Student: How does a binder hold a site that mixes exposed hydrophobic side chains, charges of both signs and an extended stretch of backbone? The target is an acyl carrier protein from Nostocaceae.

Target: MLAPVHEILAKLGAMNLSDRQAALISYLQEQIAQTLGINTWQLDIQQPLNYMGIDSLIAVKLRNRLRTDLKVDIAAVKFMEDSSITGLATQISEQLTAMTSVSQIPNWDEQELAQTNLSQQEWLEGEL

Starting minibinder: GKTYRVRYKIELYHADDVYILRVIAKVYDSNGNELEVNIDLMYDVKLDEIYMFIMIMRSSFKDEKELGKIFIKLYNFFSKKLFELIQ

Co-folded model of the target and the binder:
Amino acid sequence: MLAPVHEILAKLGAMNLSDRQAALISYLQEQIAQTLGINTWQLDIQQPLNYMGIDSLIAVKLRNRLRTDLKVDIAAVKFMEDSSITGLATQISEQLTAMTSVSQIPNWDEQELAQTNLSQQEWLEGEL
Amino acid sequence: GKTYRVRYKIELYHADDVYILRVIAKVYDSNGNELEVNIDLMYDVKLDEIYMFIMIMRSSFKDEKELGKIFIKLYNFFSKKLFELIQ
């Protein structure tokens, strides 16, 4: 059974840094647009991610996609900070370089996002 | 300090090394002022850090300094709730 994730990771590992940066930007544009349900041309790669409507659940989805596709572990919060797609691509590229240098076995996260949901409740009350 | 009443709903999500407490909260003072916010508290177990993301839906509070104090109180209140729930 062939998985597309091995193909992109192998391609990125063979690229020079400039080409890798461009490929990562394209990958991120596609994944973020797909997750938000918009077209890639609606994303400004220089715009801070926190202005794109990414909430914390979307951030976890994107983090999990990166773990699956690229074997990188970017904290979910990084998708909600005011860095850009270009900034995020740089962070991913740095992590990919570290993986190659250290000869690590990637820690595959095979689990899908698990929702543990306390049932929607009546309004609770408290004091601040 | 000043105290505020809060009404809230919560949902807890867990994805591997991350917990997210999603909160809808309405905050009231004794003067009838109201603040309605959506909050995501994200706890990263590996980093042992909590991040709060807050969106104001409606507010009759005018003083930004007071809002800042309310946000700190919301952080403390819901961080405690998050840890109670994941125990």

Tutor: It has to cover the greasy patches while giving buried polar groups partners to replace water. Every structure here, and every gain, loss or tie, is a computed estimate rather than a measurement. Each round changes the parent, the best binder so far, and only improvements are carried forward.

Student: Binder Y4 pairs backbones with target L128 and packs against it, while binder L85 touches target L118. Would Y4F+L85D bind any differently from the parent?

Tutor: Yes, far more weakly, by prediction, with no reliable pose. Putting a charge against leucine may be costly, but the two changes aren't separated.

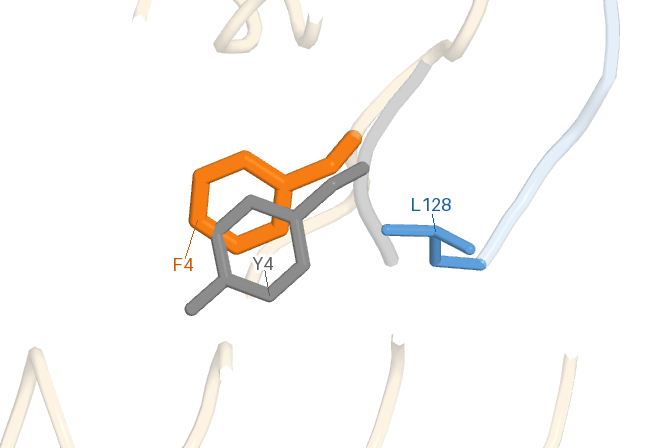
Y4F overlaid on the parent's pose near target L128, with the old side chain gray, the new orange and target residues blue. Throughout, dashed lines are the polar contacts of just the one model drawn; the text goes by what most predictions agree on, which may be fewer bonds.

Student: Binder V6 lies on target G126 and L128, and binder M42 on target S56, A76 and V77. Does V6I+M42L disrupt association?

Tutor: Yes, severely, in the prediction. No dependable complex emerges to explain it, though both changes keep hydrophobic character, so shape may matter.

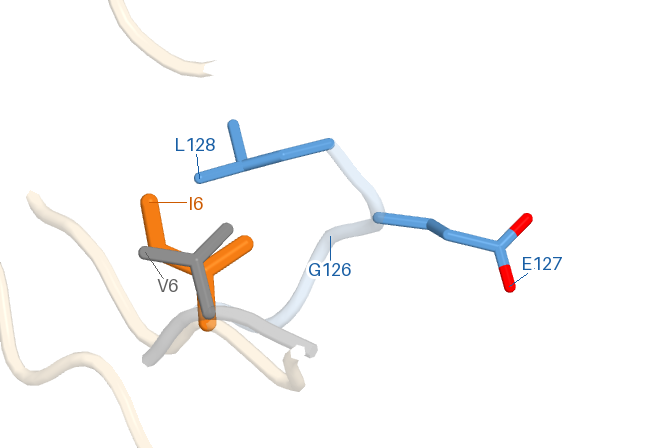
V6I overlaid on the parent's pose near target G126, E127 and L128.

Student: M42F+F53Y alters that methionine and the binder ring touching target M80. Is the effect on affinity positive, negative or null?

Tutor: Negative, as computed, and the pose is uncertain. Perhaps a rigid ring fits poorly where methionine could flex, or the added hydroxyl lacks a partner.

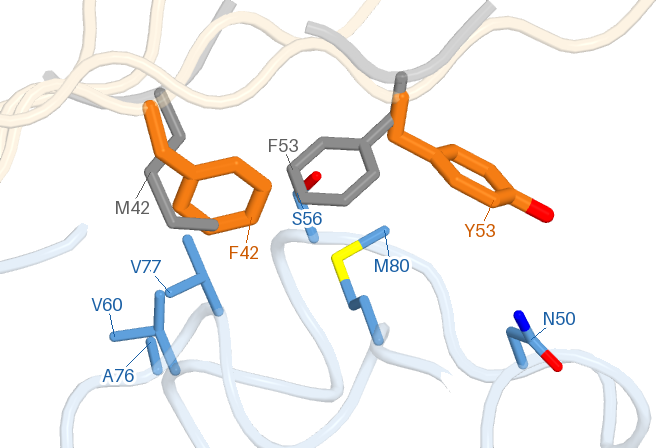
M42F+F53Y near target S56, A76, V77 and M80.

Student: Binder Y8 pairs with target L124 and touches E125; binder L74 meets target L128. Would Y8F+L74Y alter binding?

Tutor: Yes, it is predicted to be much weaker. Without a trustworthy pose, I can't tell whether the lost hydroxyl or the added bulk matters.

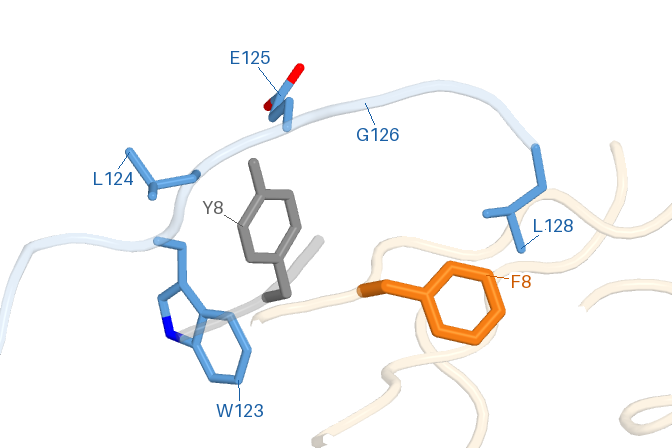
Y8F overlaid on the parent's pose near target L124 and E125.

Student: Binder T3 rests on target E127, and binder Y4 and L85 on their target leucines. Does T3S+Y4R+L85P disrupt association?

Tutor: Yes, the modelled loss is large, and no clear pose forms. Proline may break the binder's helix, and arginine may suit target L128 poorly.

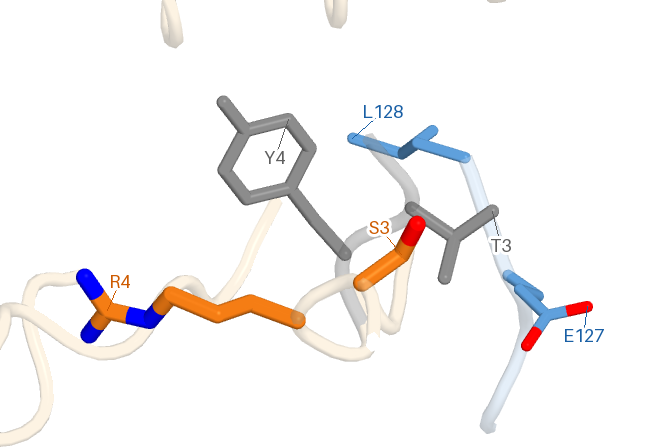
T3S+Y4R overlaid on the parent's pose near target E127 and L128.

Student: Binder R7 and K26 both lie against target W123. Is the effect of R7Q+K26R positive, negative or null?

Tutor: Strongly negative, by prediction, leaving the placement unresolved. Long cationic side chains often suit a tryptophan face, so losing binder R7 is one possible cause.

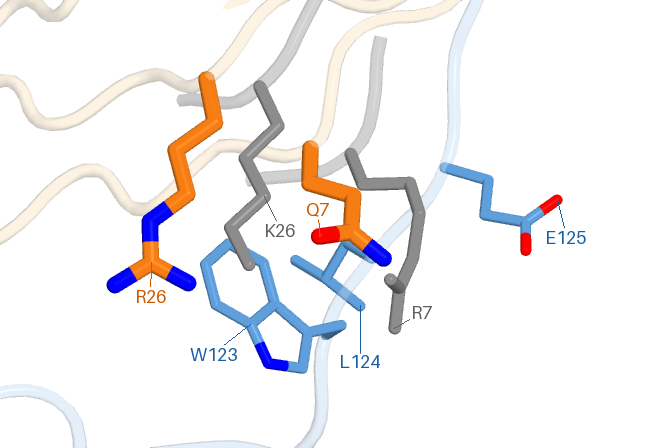
R7Q+K26R overlaid on the parent's pose near target W123 and E125.

Student: Binder Y13 covers target L57 and Q115, and binder D16 forms a salt bridge with target R67. Would Y13K+D16G bind differently?

Tutor: Yes, more weakly, as modelled, with no convincing pose. Giving up either the aromatic cover or the charge pair could explain that. The starting design remains the parent.

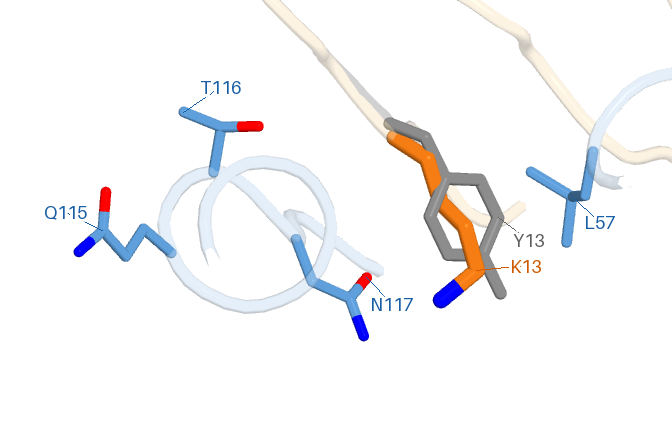
Y13K near target L57 and Q115.

Student: Binder Y4 sits on target L128, binder E11 grazes target L118, and binder F53 touches target M80. Does Y4F+E11F+F53N disrupt association?

Tutor: No, association is predicted to improve, making this the parent. Binder F4 keeps the old contacts, F11 meets target Q121, and N53 has no steady partner. Binder T3 and L12 gain hydrogen bonds to target E127 and S119, and binder R7 reaches target E125. The strand may sit better, though no single change earns the credit. Y4F is tolerated here, which casts suspicion on L85D earlier.

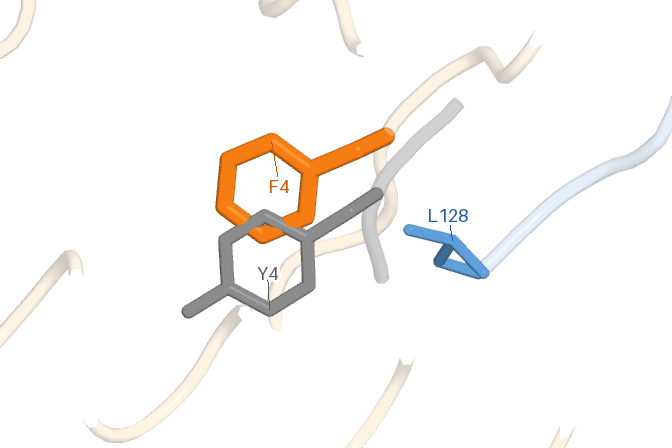
Y4F beside target L128.

Student: Binder F11 touches target Q121, while binder A15 touches target L113 and hydrogen-bonds through its backbone to target R63. Is the effect of F11E+A15D positive, negative or null?

Tutor: Positive, as computed, so both carry forward. Binder D15 packs against target V60 and L113, forms a salt bridge with R63 and hydrogen-bonds to N64. The restored binder E11 touches target S119, although binder L12 loses its bond there. A short carboxylate finding polar partners plausibly helps.

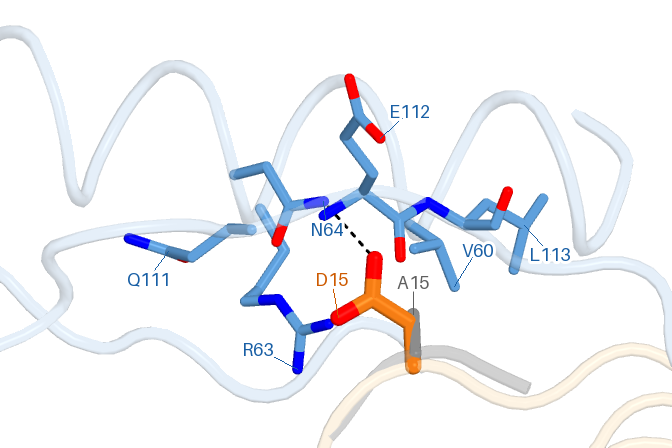
A15D among target V60, R63, N64 and L113.

Student: L12Y+D15L+L74E replaces that aspartate, along with binder L12, which contacts target T116 and L118, and binder L74, on target L128. Would binding differ?

Tutor: No, essentially not, by prediction, so the parent stays. Binder Y12 and E74 still touch the same target residues. Binder L15 keeps target V60 and L113 but has only a backbone bond to R63. New packing, including binder M42 on target M80, may offset the losses, so the salt bridge looks dispensable in this combination.

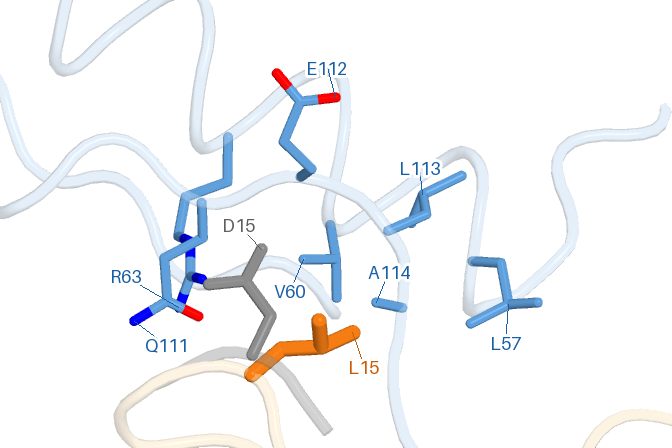
D15L among target V60, R63 and L113.

Student: Binder F4 lies on target L128, and binder D15 engages target R63 and N64. Does F4L+D15E disrupt association?

Tutor: Yes, a large loss is predicted, with no credible pose. Glutamate keeps the charge but may reach too far, or position 4 may need its ring.

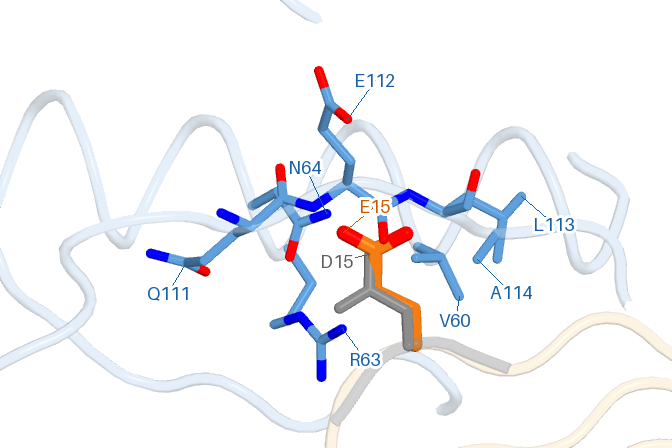
D15E overlaid on the parent's pose near target V60, R63 and N64.

Student: Binder Y13 covers target L57 and Q115, and binder I24 touches target W123. Is the effect of Y13R+I24A positive, negative or null?

Tutor: Sharply negative, as modelled, and the pose is undetermined. Both cations tried at position 13 accompany losses, suggesting that target L57 prefers an uncharged cover, though alanine also removes packing.

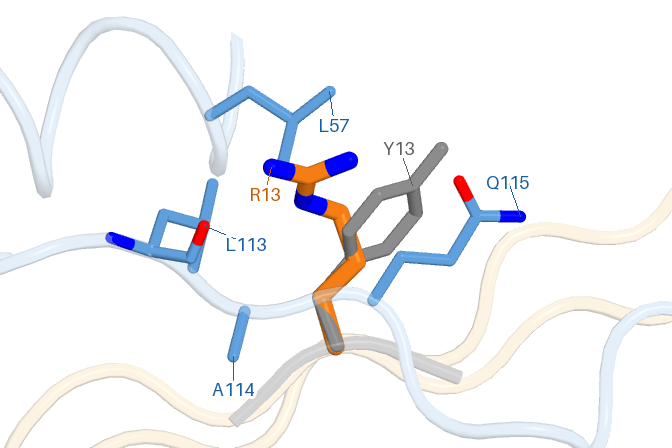
Y13R overlaid on the parent's pose near target L57 and Q115.

Student: Binder E11 touches target S119, and binder I20 sits on target S56 and L57. Would E11W+I20L bind differently?

Tutor: Yes, far more weakly, in the prediction, without a settled pose. Position 11 has accepted a ring before, so I tentatively suspect the altered branching at 20, although tryptophan is bulkier.

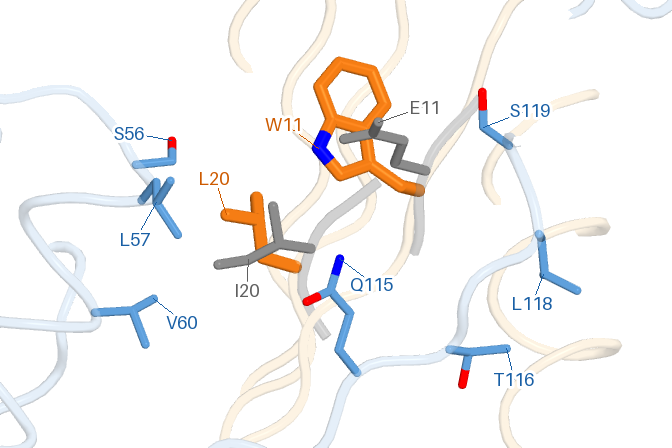
E11W+I20L near target S56, L57 and S119.

Student: I20L+D44L changes the same isoleucine, plus binder D44, which only brushes target A75. Does it disrupt association?

Tutor: Yes, heavily, as computed, again with no reliable pose. The shared I20L is the likelier cause, perhaps because isoleucine's beta branching suits the strand and its fit against the target, but it is never tested alone.

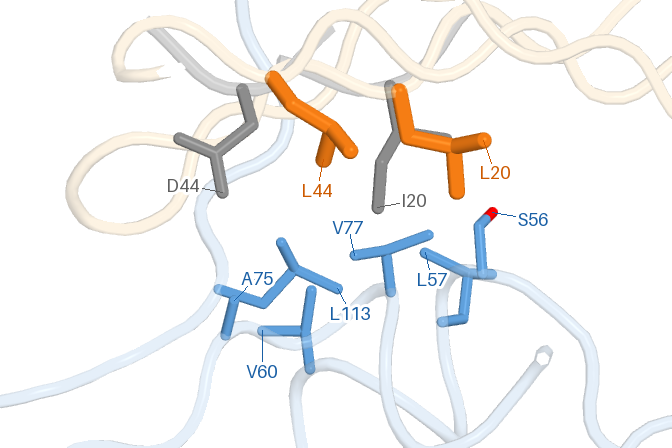
I20L+D44L overlaid on the parent's pose near target S56, L57 and A75.

Student: Binder I10 pairs backbones with target Q120, and binder N53 hardly reaches target M80. Is the effect of I10P+N53F positive, negative or null?

Tutor: Positive, by prediction, and this becomes the parent. Binder P10 packs against target L118 and L124, and the restored binder F53 against target M80. Proline cannot donate a backbone hydrogen bond, and the Q120 pairing goes, as do binder E11's contact with target S119 and binder D40's bond to the target S56 backbone. Added hydrophobic contact may outweigh those losses.

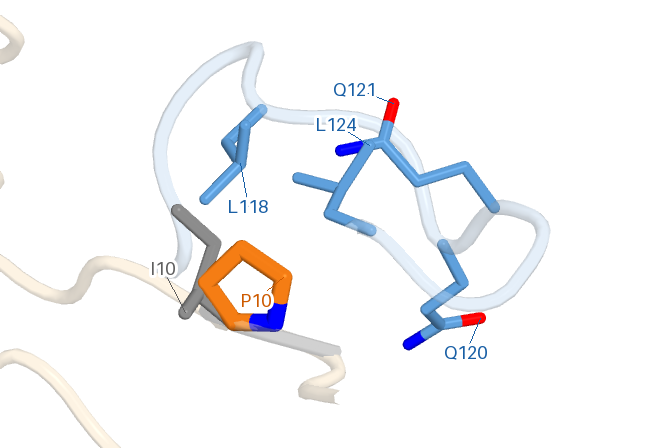
I10P among target L118, Q120 and L124.

Student: Binder I24 and K26 both contact target W123. Would I24F+K26T bind differently?

Tutor: No, about equally, as modelled, so neither is kept. Binder F24 only skims the tryptophan and T26 loses steady contact. The contacts don't explain the tie, though binder R7 and K9 may cover that ring well enough.

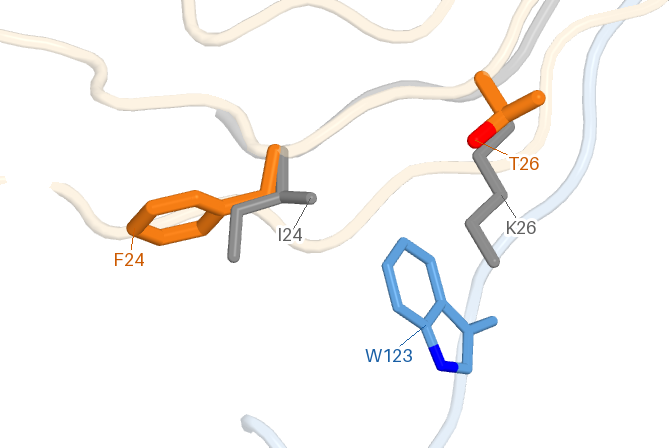
I24F+K26T beside target W123.

Student: Binder V6 and F77 both rest on target G126 and L128. Does V6F+F77Y disrupt association?

Tutor: No, it is predicted to be unaffected, and the parent stands. Binder F6 keeps its backbone pairing and adds target E127, while binder Y77 loses target G126. Position 6 apparently has room here, so bulk alone is a poor explanation for the V6I+M42L result.

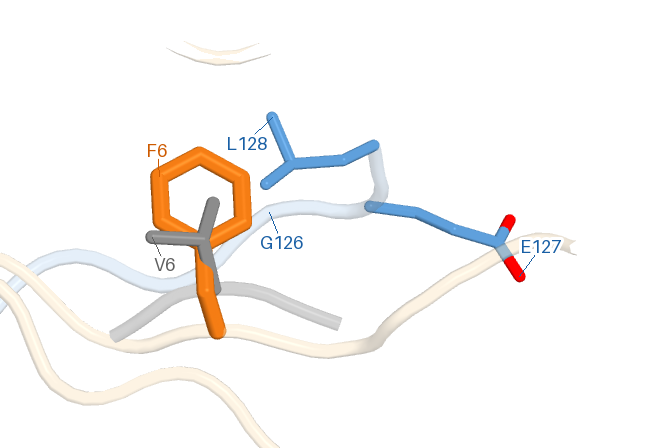
V6F beside target G126, E127 and L128.

Student: Binder R22 forms a salt bridge with target D55 and touches L57; binder K73 touches target L128. Is the effect of R22Q+K73I positive, negative or null?

Tutor: Negative, as computed. Binder Q22 still touches target L57 but only hydrogen-bonds to D55, which now has binder D40's negative charge close by. Binder I73 keeps target L128, while binder L74 loses it. Losing the balancing positive charge is a plausible cause.

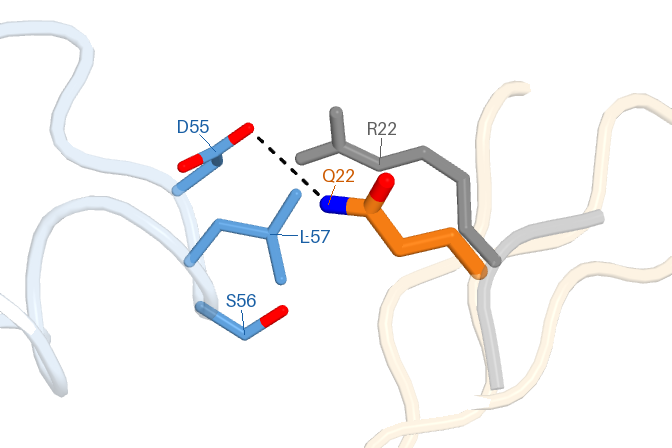
R22Q beside target D55, S56 and L57.

Student: Which design comes out best, and what does this target want?

Tutor: The one from the I10P+N53F round. Its net changes are Y4F+I10P+A15D, and it is predicted to bind far better than the start, with a confidently modelled interface.

Best design: GKTFRVRYKPELYHDDDVYILRVIAKVYDSNGNELEVNIDLMYDVKLDEIYMFIMIMRSSFKDEKELGKIFIKLYNFFSKKLFELIQ

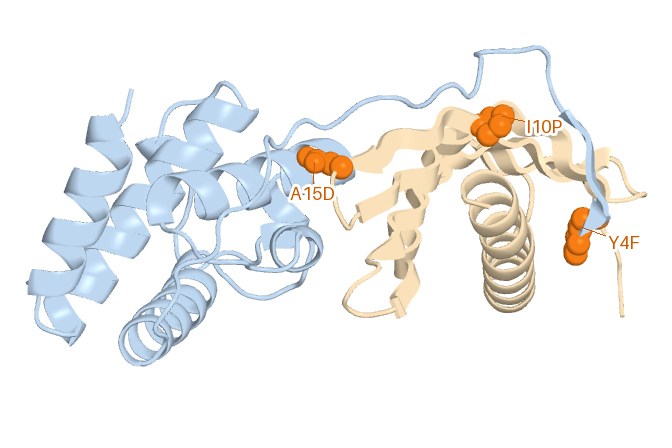
The whole final complex, with the target pale blue, the binder pale orange and side chains that differ from the start as orange spheres.

Tutor: The predictions favor a binder strand whose positions 4, 6, 8, 12 and 14 pair backbones with target L128, G126, L124, T116 and A114. They favor hydrophobic cover alongside it: an aromatic at binder 4 for target L128, proline at 10 and leucine at 85 for target L118, and long cations at 7 and 9 over target W123. On the target's helices, they favor binder Y13 and I20 over target L57, binder M42 against target A76 and V77, and binder F53 on target M80.

For charges, they favor aspartates at binder 15 to 17 near target R63, N64 and R67, and arginine at 22 opposite target D55. Since every change came with others, the cautions are inferences: avoid cations at binder 13, aspartate or proline at 85, and loss of charge at 22, and be wary of even conservative swaps at 20 and 42.